Engineer: The target is a penicillin-binding C-terminal domain-containing protein from unclassified Elusimicrobiota, possibly just one domain of it.

Target sequence: MLKLANRKTAPKTAAKTKTTAVLTPDYVVLDYPKNLEPITARHYAVRVGSCDCVGMDLSIDDQPWQPCRWAVGYWWFDWNNFAPGTHQLVARMHKSNGDYVLSKRRRCKVV

Starting nanobody, numbered sequentially along the chain: QVQLQESGGGLVQPGGSLRLSCAASGTGARLYLAGWYRQAPGKERELVASISRPGKPYYAESVEGRFTISRDNVKNTLYLQMNSLKPEDTAMYYCRDFITESWGQGTQVTVSS

Backbone model:
Amino acid sequence: MLKLANRKTAPKTAAKTKTTAVLTPDYVVLDYPKNLEPITARHYAVRVGSCDCVGMDLSIDDQPWQPCRWAVGYWWFDWNNFAPGTHQLVARMHKSNGDYVLSKRRRCKVV
Amino acid sequence: QVQLQESGGGLVQPGGSLRLSCAASGTGARLYLAGWYRQAPGKERELVASISRPGKPYYAESVEGRFTISRDNVKNTLYLQMNSLKPEDTAMYYCRDFITESWGQGTQVTVSS
């Protein structure tokens, strides 16, 4: 099944694996903030969920990427110095093959 | 502009060790999310090790236990300590800063008797 690869180049194994190694799709999602979450504090810990990957960075309002830190089983970004209003966040998950996957854009509101 | 310069490659016998260095210069590059790739002739470039800040290093299965990635915050330098080298480790090794998507020009490692 899985994919992926498909198309294009694939190593595959098919295996009678012990369960056919069904590759799970790559995913990256902003766990926090939630969509349109009102943010009233002066500091916010952004959390990113993902499959296994080799690095994570984050763009806020289309600004240059900034690294996330790995701690306690998650990727985090300590966000502060933000202006009131709506903000948009995108995480970038780096894969071992040199490619990356972008999360969907997440909106939140600083009040 | 970011520039990355690798050094430390060379010819070494099987079982030997080498330490690669990657120095970053220019605005913005600090190698906080960075790694080492390698490319052997006829093969695709593959990630060997990466490090994030603060973080958990990643190692390709083929080098785990033999290679150690590290970063010196004062010198803004990324290192790859390569021990127990095998002929299969022969490749051009490249440093990459993931944040800026920058590559160095590479340093050759050749493991041969």

Analyst: The complexes are computer models, and every binding outcome is a prediction drawn from them rather than a measurement.

Engineer: What does Ile99→Tyr do in the nanobody's CDR3?

Analyst: It is far inferior to the start by the score. Ile99 rests against the target's Asp57, Trp65 and Pro67, and its backbone hydrogen-bonds to target Arg92. With tyrosine, no reliable pose emerges, perhaps because the ring fits that surface poorly.

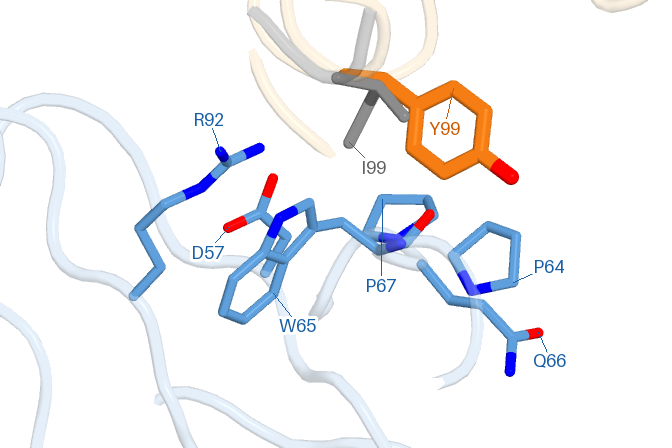
Ile99→Tyr near target Asp57, Trp65, Pro67 and Arg92, with the old side chain gray, the new one orange and target residues blue. The close-ups each come from a single predicted structure, whose polar contacts are dashed; the text counts only contacts that most of the models share.

Engineer: And Leu33→Val, in CDR1?

Analyst: By the score, that is far inferior. Leu33 lies against target Gly55, and with valine the binding position becomes uncertain. Glycine has no side chain to meet its partner, so leucine's extra reach may matter.

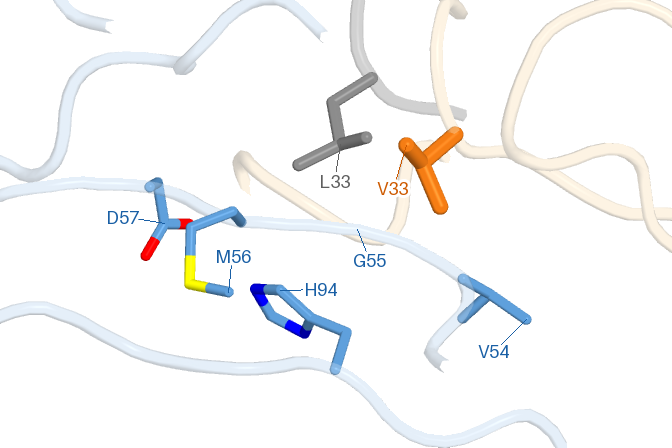
Leu33→Val near target Val54, Gly55 and Met56.

Engineer: What about Tyr58→Arg/Phe98→Trp, in CDR2 and CDR3?

Analyst: The pair is superior by the score and becomes the running best. Tyr58 leaned on target Ser96, whereas arginine only grazes it and Val54. Trp98 keeps the backbone hydrogen bond to target Arg92 and adds packing against His94 and Gly98. The nanobody also shifts, bringing its Leu33 onto target Val54. Neither mutation can be credited alone.

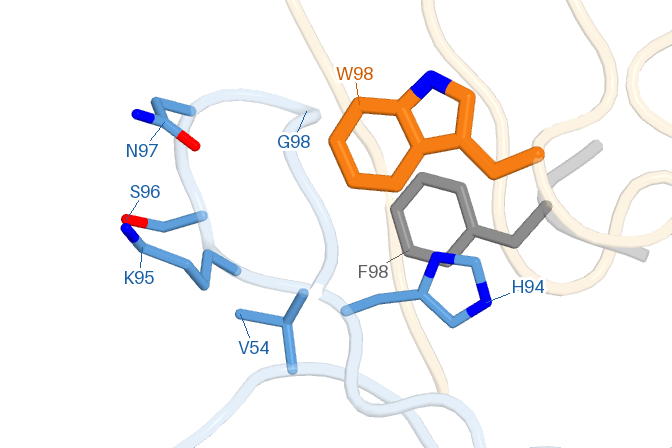
Phe98→Trp near target Val54, His94 and Gly98.

Engineer: How does Ile99→Thr fare on that design?

Analyst: It comes out inferior by the score. Threonine keeps isoleucine's contacts with target Trp65 and Arg92, and adds packing and a hydrogen bond with Asp57 as the pose moves. That bond may not repay the loss of hydrophobic surface and the cost of stripping water from polar groups.

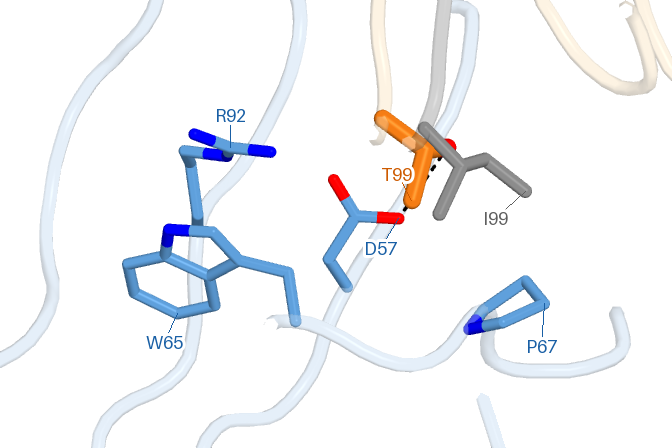
Ile99→Thr near target Asp57, Trp65, Pro67 and Arg92.

Engineer: Suppose CDR3 takes Trp98→Glu/Ile99→Trp.

Analyst: That candidate is far inferior by the score. The old pair covered the target's His94, Gly98 and Trp65, while the new pair yields no dependable complex. Swapping a ring for a charge could be responsible, as could the added bulk next door.

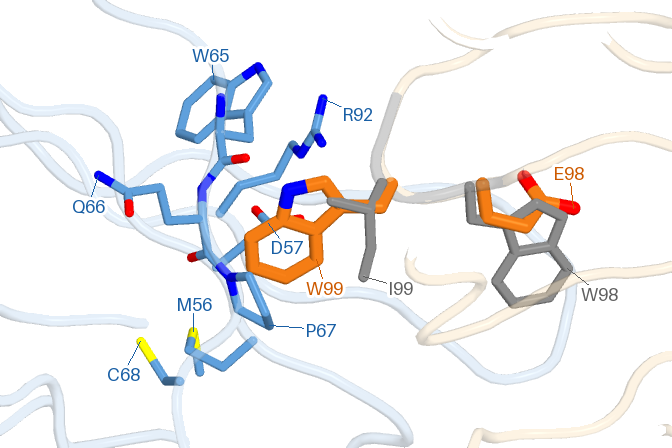
Trp98→Glu/Ile99→Trp near target Asp57, Trp65, Pro67 and Arg92.

Engineer: What happens with Glu101→Asp, also in CDR3?

Analyst: The result is far inferior by the score. Glu101 forms a salt bridge with target Arg92, and with aspartate the nanobody has no convincing placement. The charge is the same but the side chain is one carbon shorter, suggesting that reach matters.

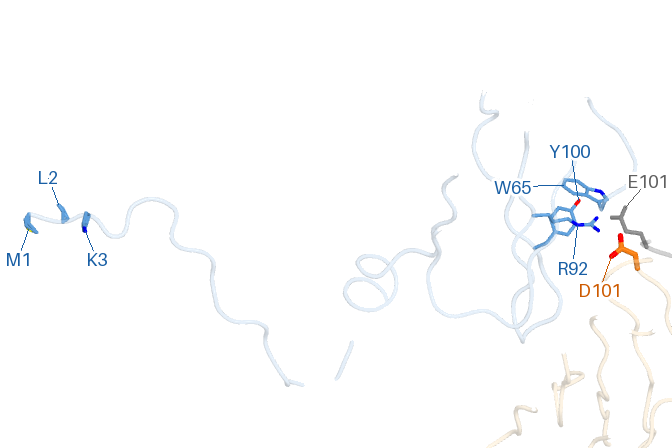
Glu101→Asp near target Trp65, Arg92 and Tyr100.

Engineer: And Arg53→Tyr, in CDR2?

Analyst: This one is superior by the score and takes over as the running best. Arg53 had no lasting contact, but tyrosine settles against the target's Pro67, Cys68 and Arg69. A neutral ring plausibly suits that patch better than a positive charge beside Arg69. The pose adjusts too: nanobody Tyr32 reaches target Pro67, and Leu33 trades target Val54 and His94 for Gly55 and Met56.

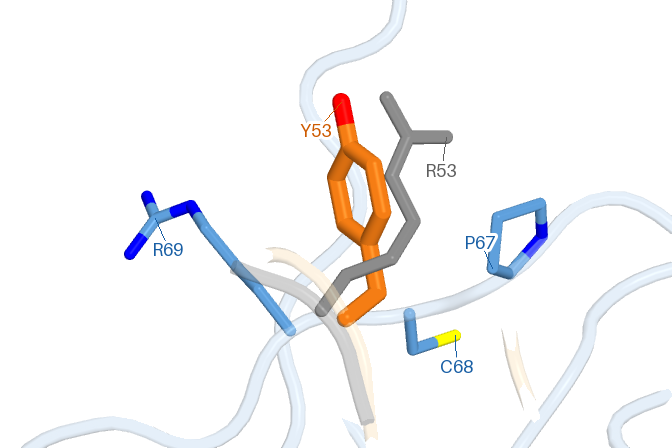
Arg53→Tyr near target Pro67, Cys68 and Arg69.

Engineer: What does Arg58→His change?

Analyst: It is about level by the score, so arginine stays. In the running best, Arg58 now forms a salt bridge with target Asp52 and a hydrogen bond to the Cys53 backbone. Histidine instead sits against target Val54 and Ser96, while nanobody Tyr53 gains a backbone bond with target Trp70 and Tyr37 loses Ser96. The salt bridge appears replaceable.

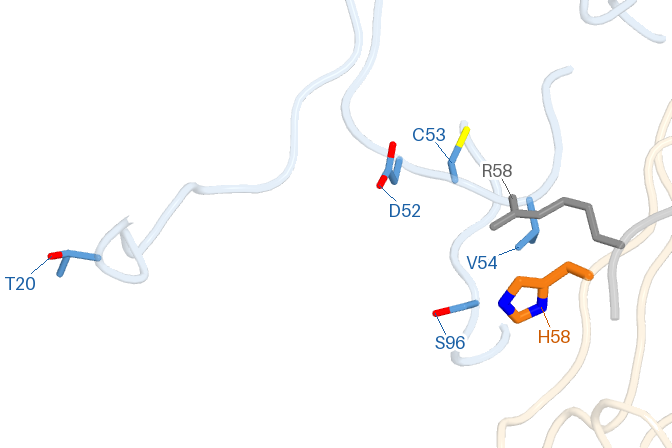
Arg58→His near target Asp52, Cys53, Val54 and Ser96.

Engineer: How about Ile99→Tyr/Glu101→Tyr?

Analyst: By the score, the combination is far inferior. In a shifted pose, Tyr99 keeps target Trp65 and the backbone bond to Arg92 but loses Pro67. Tyr101 gives up the Arg92 salt bridge for a hydrogen bond to target His94 and packing on His94 and Tyr100. Nanobody Leu33 also leaves target Gly55, Met56 and Asp57. The new contacts seem not to compensate, though the two mutations' effects cannot be separated.

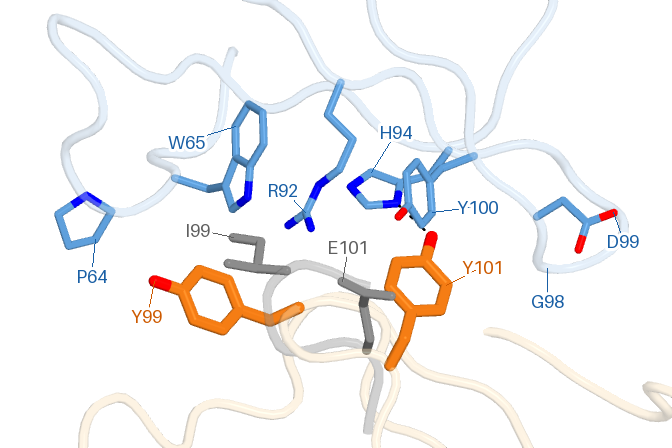
Ile99→Tyr/Glu101→Tyr near target Trp65, Arg92, His94 and Tyr100.

Engineer: What comes of Arg96→Pro, at the base of CDR3?

Analyst: It proves far inferior by the score. Arg96 donates a hydrogen bond to the backbone of target Gly98, and the proline variant finds no credible pose. Proline cannot supply that bond and may also distort the strand leading into the loop.

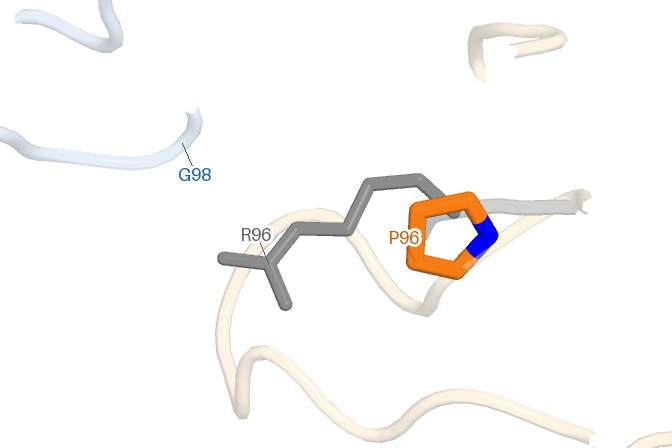
Arg96→Pro near target Gly98.

Engineer: And Arg58→Val?

Analyst: Valine is far inferior by the score. The bonds to target Asp52 and Cys53 disappear, and unlike histidine, valine makes no stable contact in their place. Nanobody Tyr53 again gains its backbone bond with target Trp70, but position 58 seems to need a side chain that reaches the target.

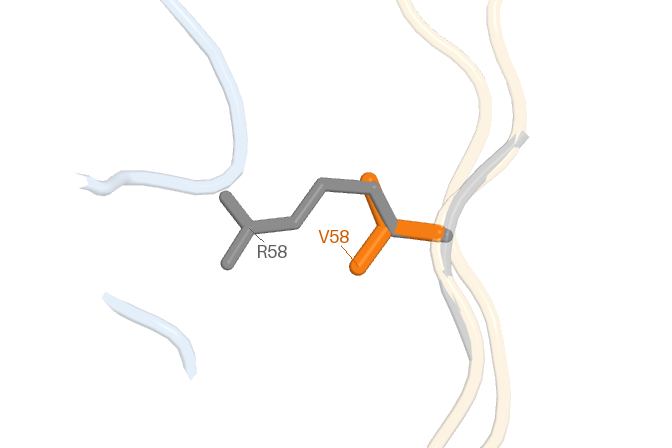
Arg58→Val, with no target residue close enough to be drawn.

Engineer: Where does Lys56→Tyr/Ile99→Leu land?

Analyst: It is inferior by the score. In CDR2, tyrosine lies against target Trp70 just as lysine did. Leucine retains isoleucine's contacts with target Trp65, Pro67 and Arg92 and adds Asp57. These contacts do not explain the decline.

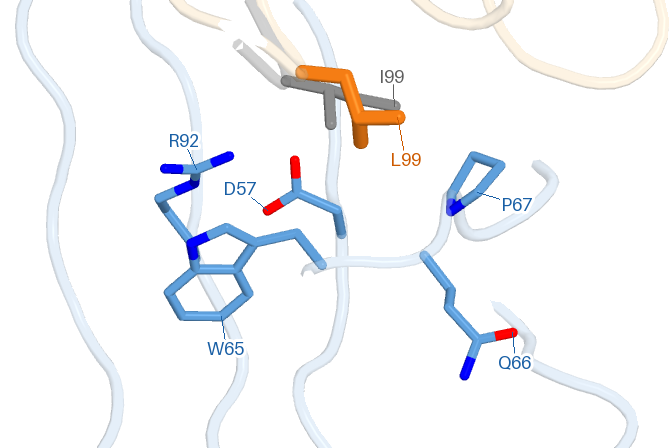
Ile99→Leu near target Asp57, Trp65, Pro67 and Arg92.

Engineer: What about Pro54→Phe, in CDR2?

Analyst: That is superior by the score, giving a new running best. Proline only brushed target Arg69, whereas phenylalanine nestles against the target's Trp70 and Trp75. The nanobody repositions, with its Leu33 moving from target Met56 and Asp57 to Val54 and His94. Aromatic packing may help, but so may freeing the loop from proline's constraint.

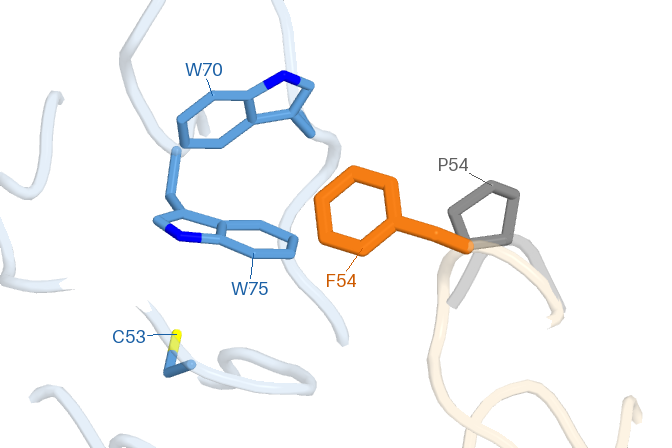
Pro54→Phe near target Cys53, Trp70 and Trp75.

Engineer: How does Ile99→Thr do in this setting?

Analyst: Here it is far inferior by the score. Isoleucine spans the target's Asp57, Trp65 and Pro67, and with threonine no trustworthy pose remains. Both threonine candidates point to a preference for a larger hydrophobic side chain.

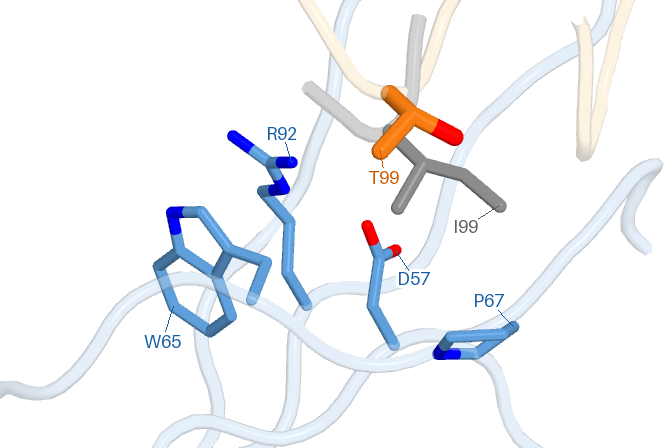
Ile99→Thr near target Asp57, Trp65, Pro67 and Arg92.

Engineer: And Tyr32→Phe/Ile99→Leu, in CDR1 and CDR3?

Analyst: By the score, it is inferior. Phe32 loses tyrosine's contact with target Pro67, and nanobody Tyr53 loses packing and a hydrogen bond with target Trp70. Leu99 keeps isoleucine's partners and adds target Gln66. Both leucine candidates fall behind, hinting that isoleucine's branching matters, but each carries a second mutation.

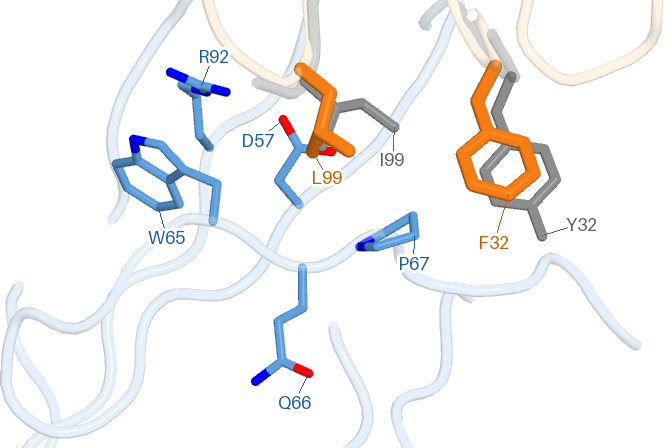
Tyr32→Phe/Ile99→Leu near target Asp57, Trp65, Gln66 and Pro67.

Engineer: What does Tyr53→Trp do?

Analyst: It is far inferior by the score. In the running best, Tyr53 fits against the target's Arg69, Trp70 and Trp75 and hydrogen-bonds to the backbones of Val54 and Trp70. Tryptophan leaves the pose unresolved, possibly because it is bulkier and lacks the hydroxyl.

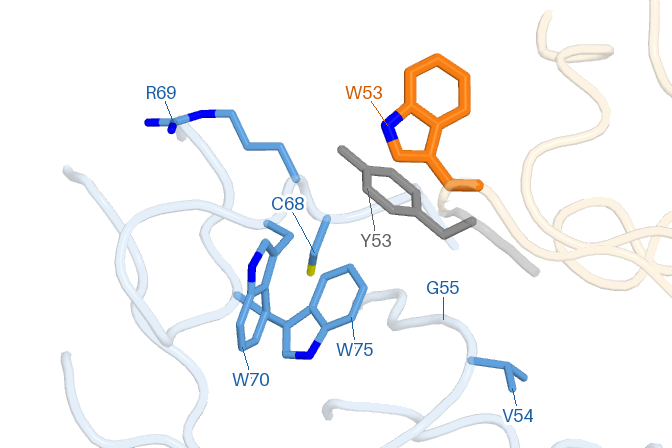
Tyr53→Trp near target Val54, Arg69, Trp70 and Trp75.

Engineer: And Phe54→Gly/Trp98→Phe?

Analyst: The pair is superior by the score and becomes the running best. Gly54 gives up the ring's packing on target Trp70 and Trp75, only skimming Trp70. Phe98 keeps target His94 and gains Val54, but loses Gly98 and the backbone bond to Arg92. In the shifted pose, nanobody Ser52 meets target Trp75, and framework Tyr37 and Leu47 engage target Ser96. Glycine may let CDR2 settle differently, though neither mutation is isolated. A ring at position 54 appears dispensable.

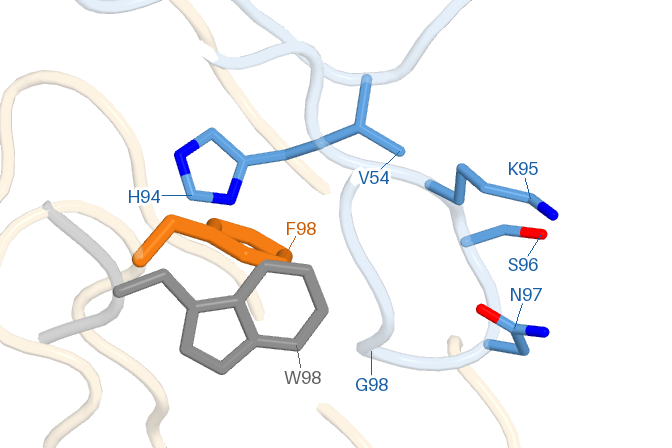
Trp98→Phe near target Val54, His94 and Gly98.

Engineer: Which design is best overall?

Analyst: That one, which is far superior to the start by the score and has a confidently predicted interface. It carries Arg53→Tyr/Pro54→Gly/Tyr58→Arg, with position 98 back at its original phenylalanine.

Its sequence: QVQLQESGGGLVQPGGSLRLSCAASGTGARLYLAGWYRQAPGKERELVASISYGGKPRYAESVEGRFTISRDNVKNTLYLQMNSLKPEDTAMYYCRDFITESWGQGTQVTVSS

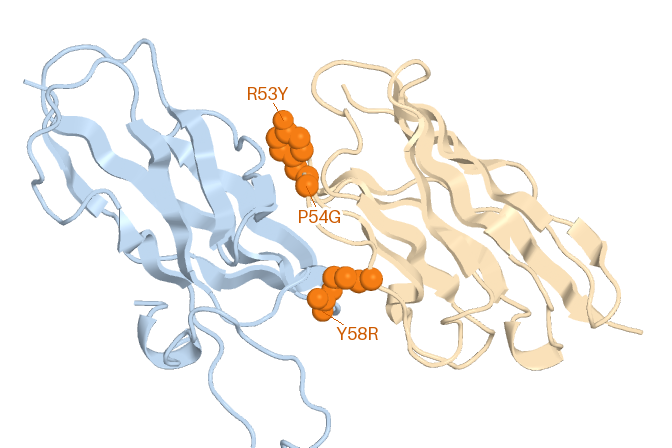
The whole final complex, with the target pale blue, the nanobody pale orange and side chains that differ from the start as orange spheres.

Engineer: So what does this target want from a binder?

Analyst: In CDR3, the predictions favor Ile99 against target Trp65 and Pro67, with its backbone bonded to Arg92, and Glu101 reaching that same arginine. They also favor an aromatic residue at 98 beside target His94.

Elsewhere they favor Leu33 over target Val54 and Gly55, and Tyr53 along target Pro67 to Trp70. Position 58 does best with a side chain that reaches the target, either arginine to Asp52 or histidine to Val54 and Ser96. Both preferred designs with a change at 54 lack proline there, and framework Tyr37 and Leu47 round out the modeled interface at target Ser96.

The predictions disfavor shortening Leu33 or Glu101, valine at 58, tryptophan at 53, proline at 96, and threonine or a large ring at 99. Even conservative swaps can be costly here, and extra contacts alone do not ensure stronger predicted binding.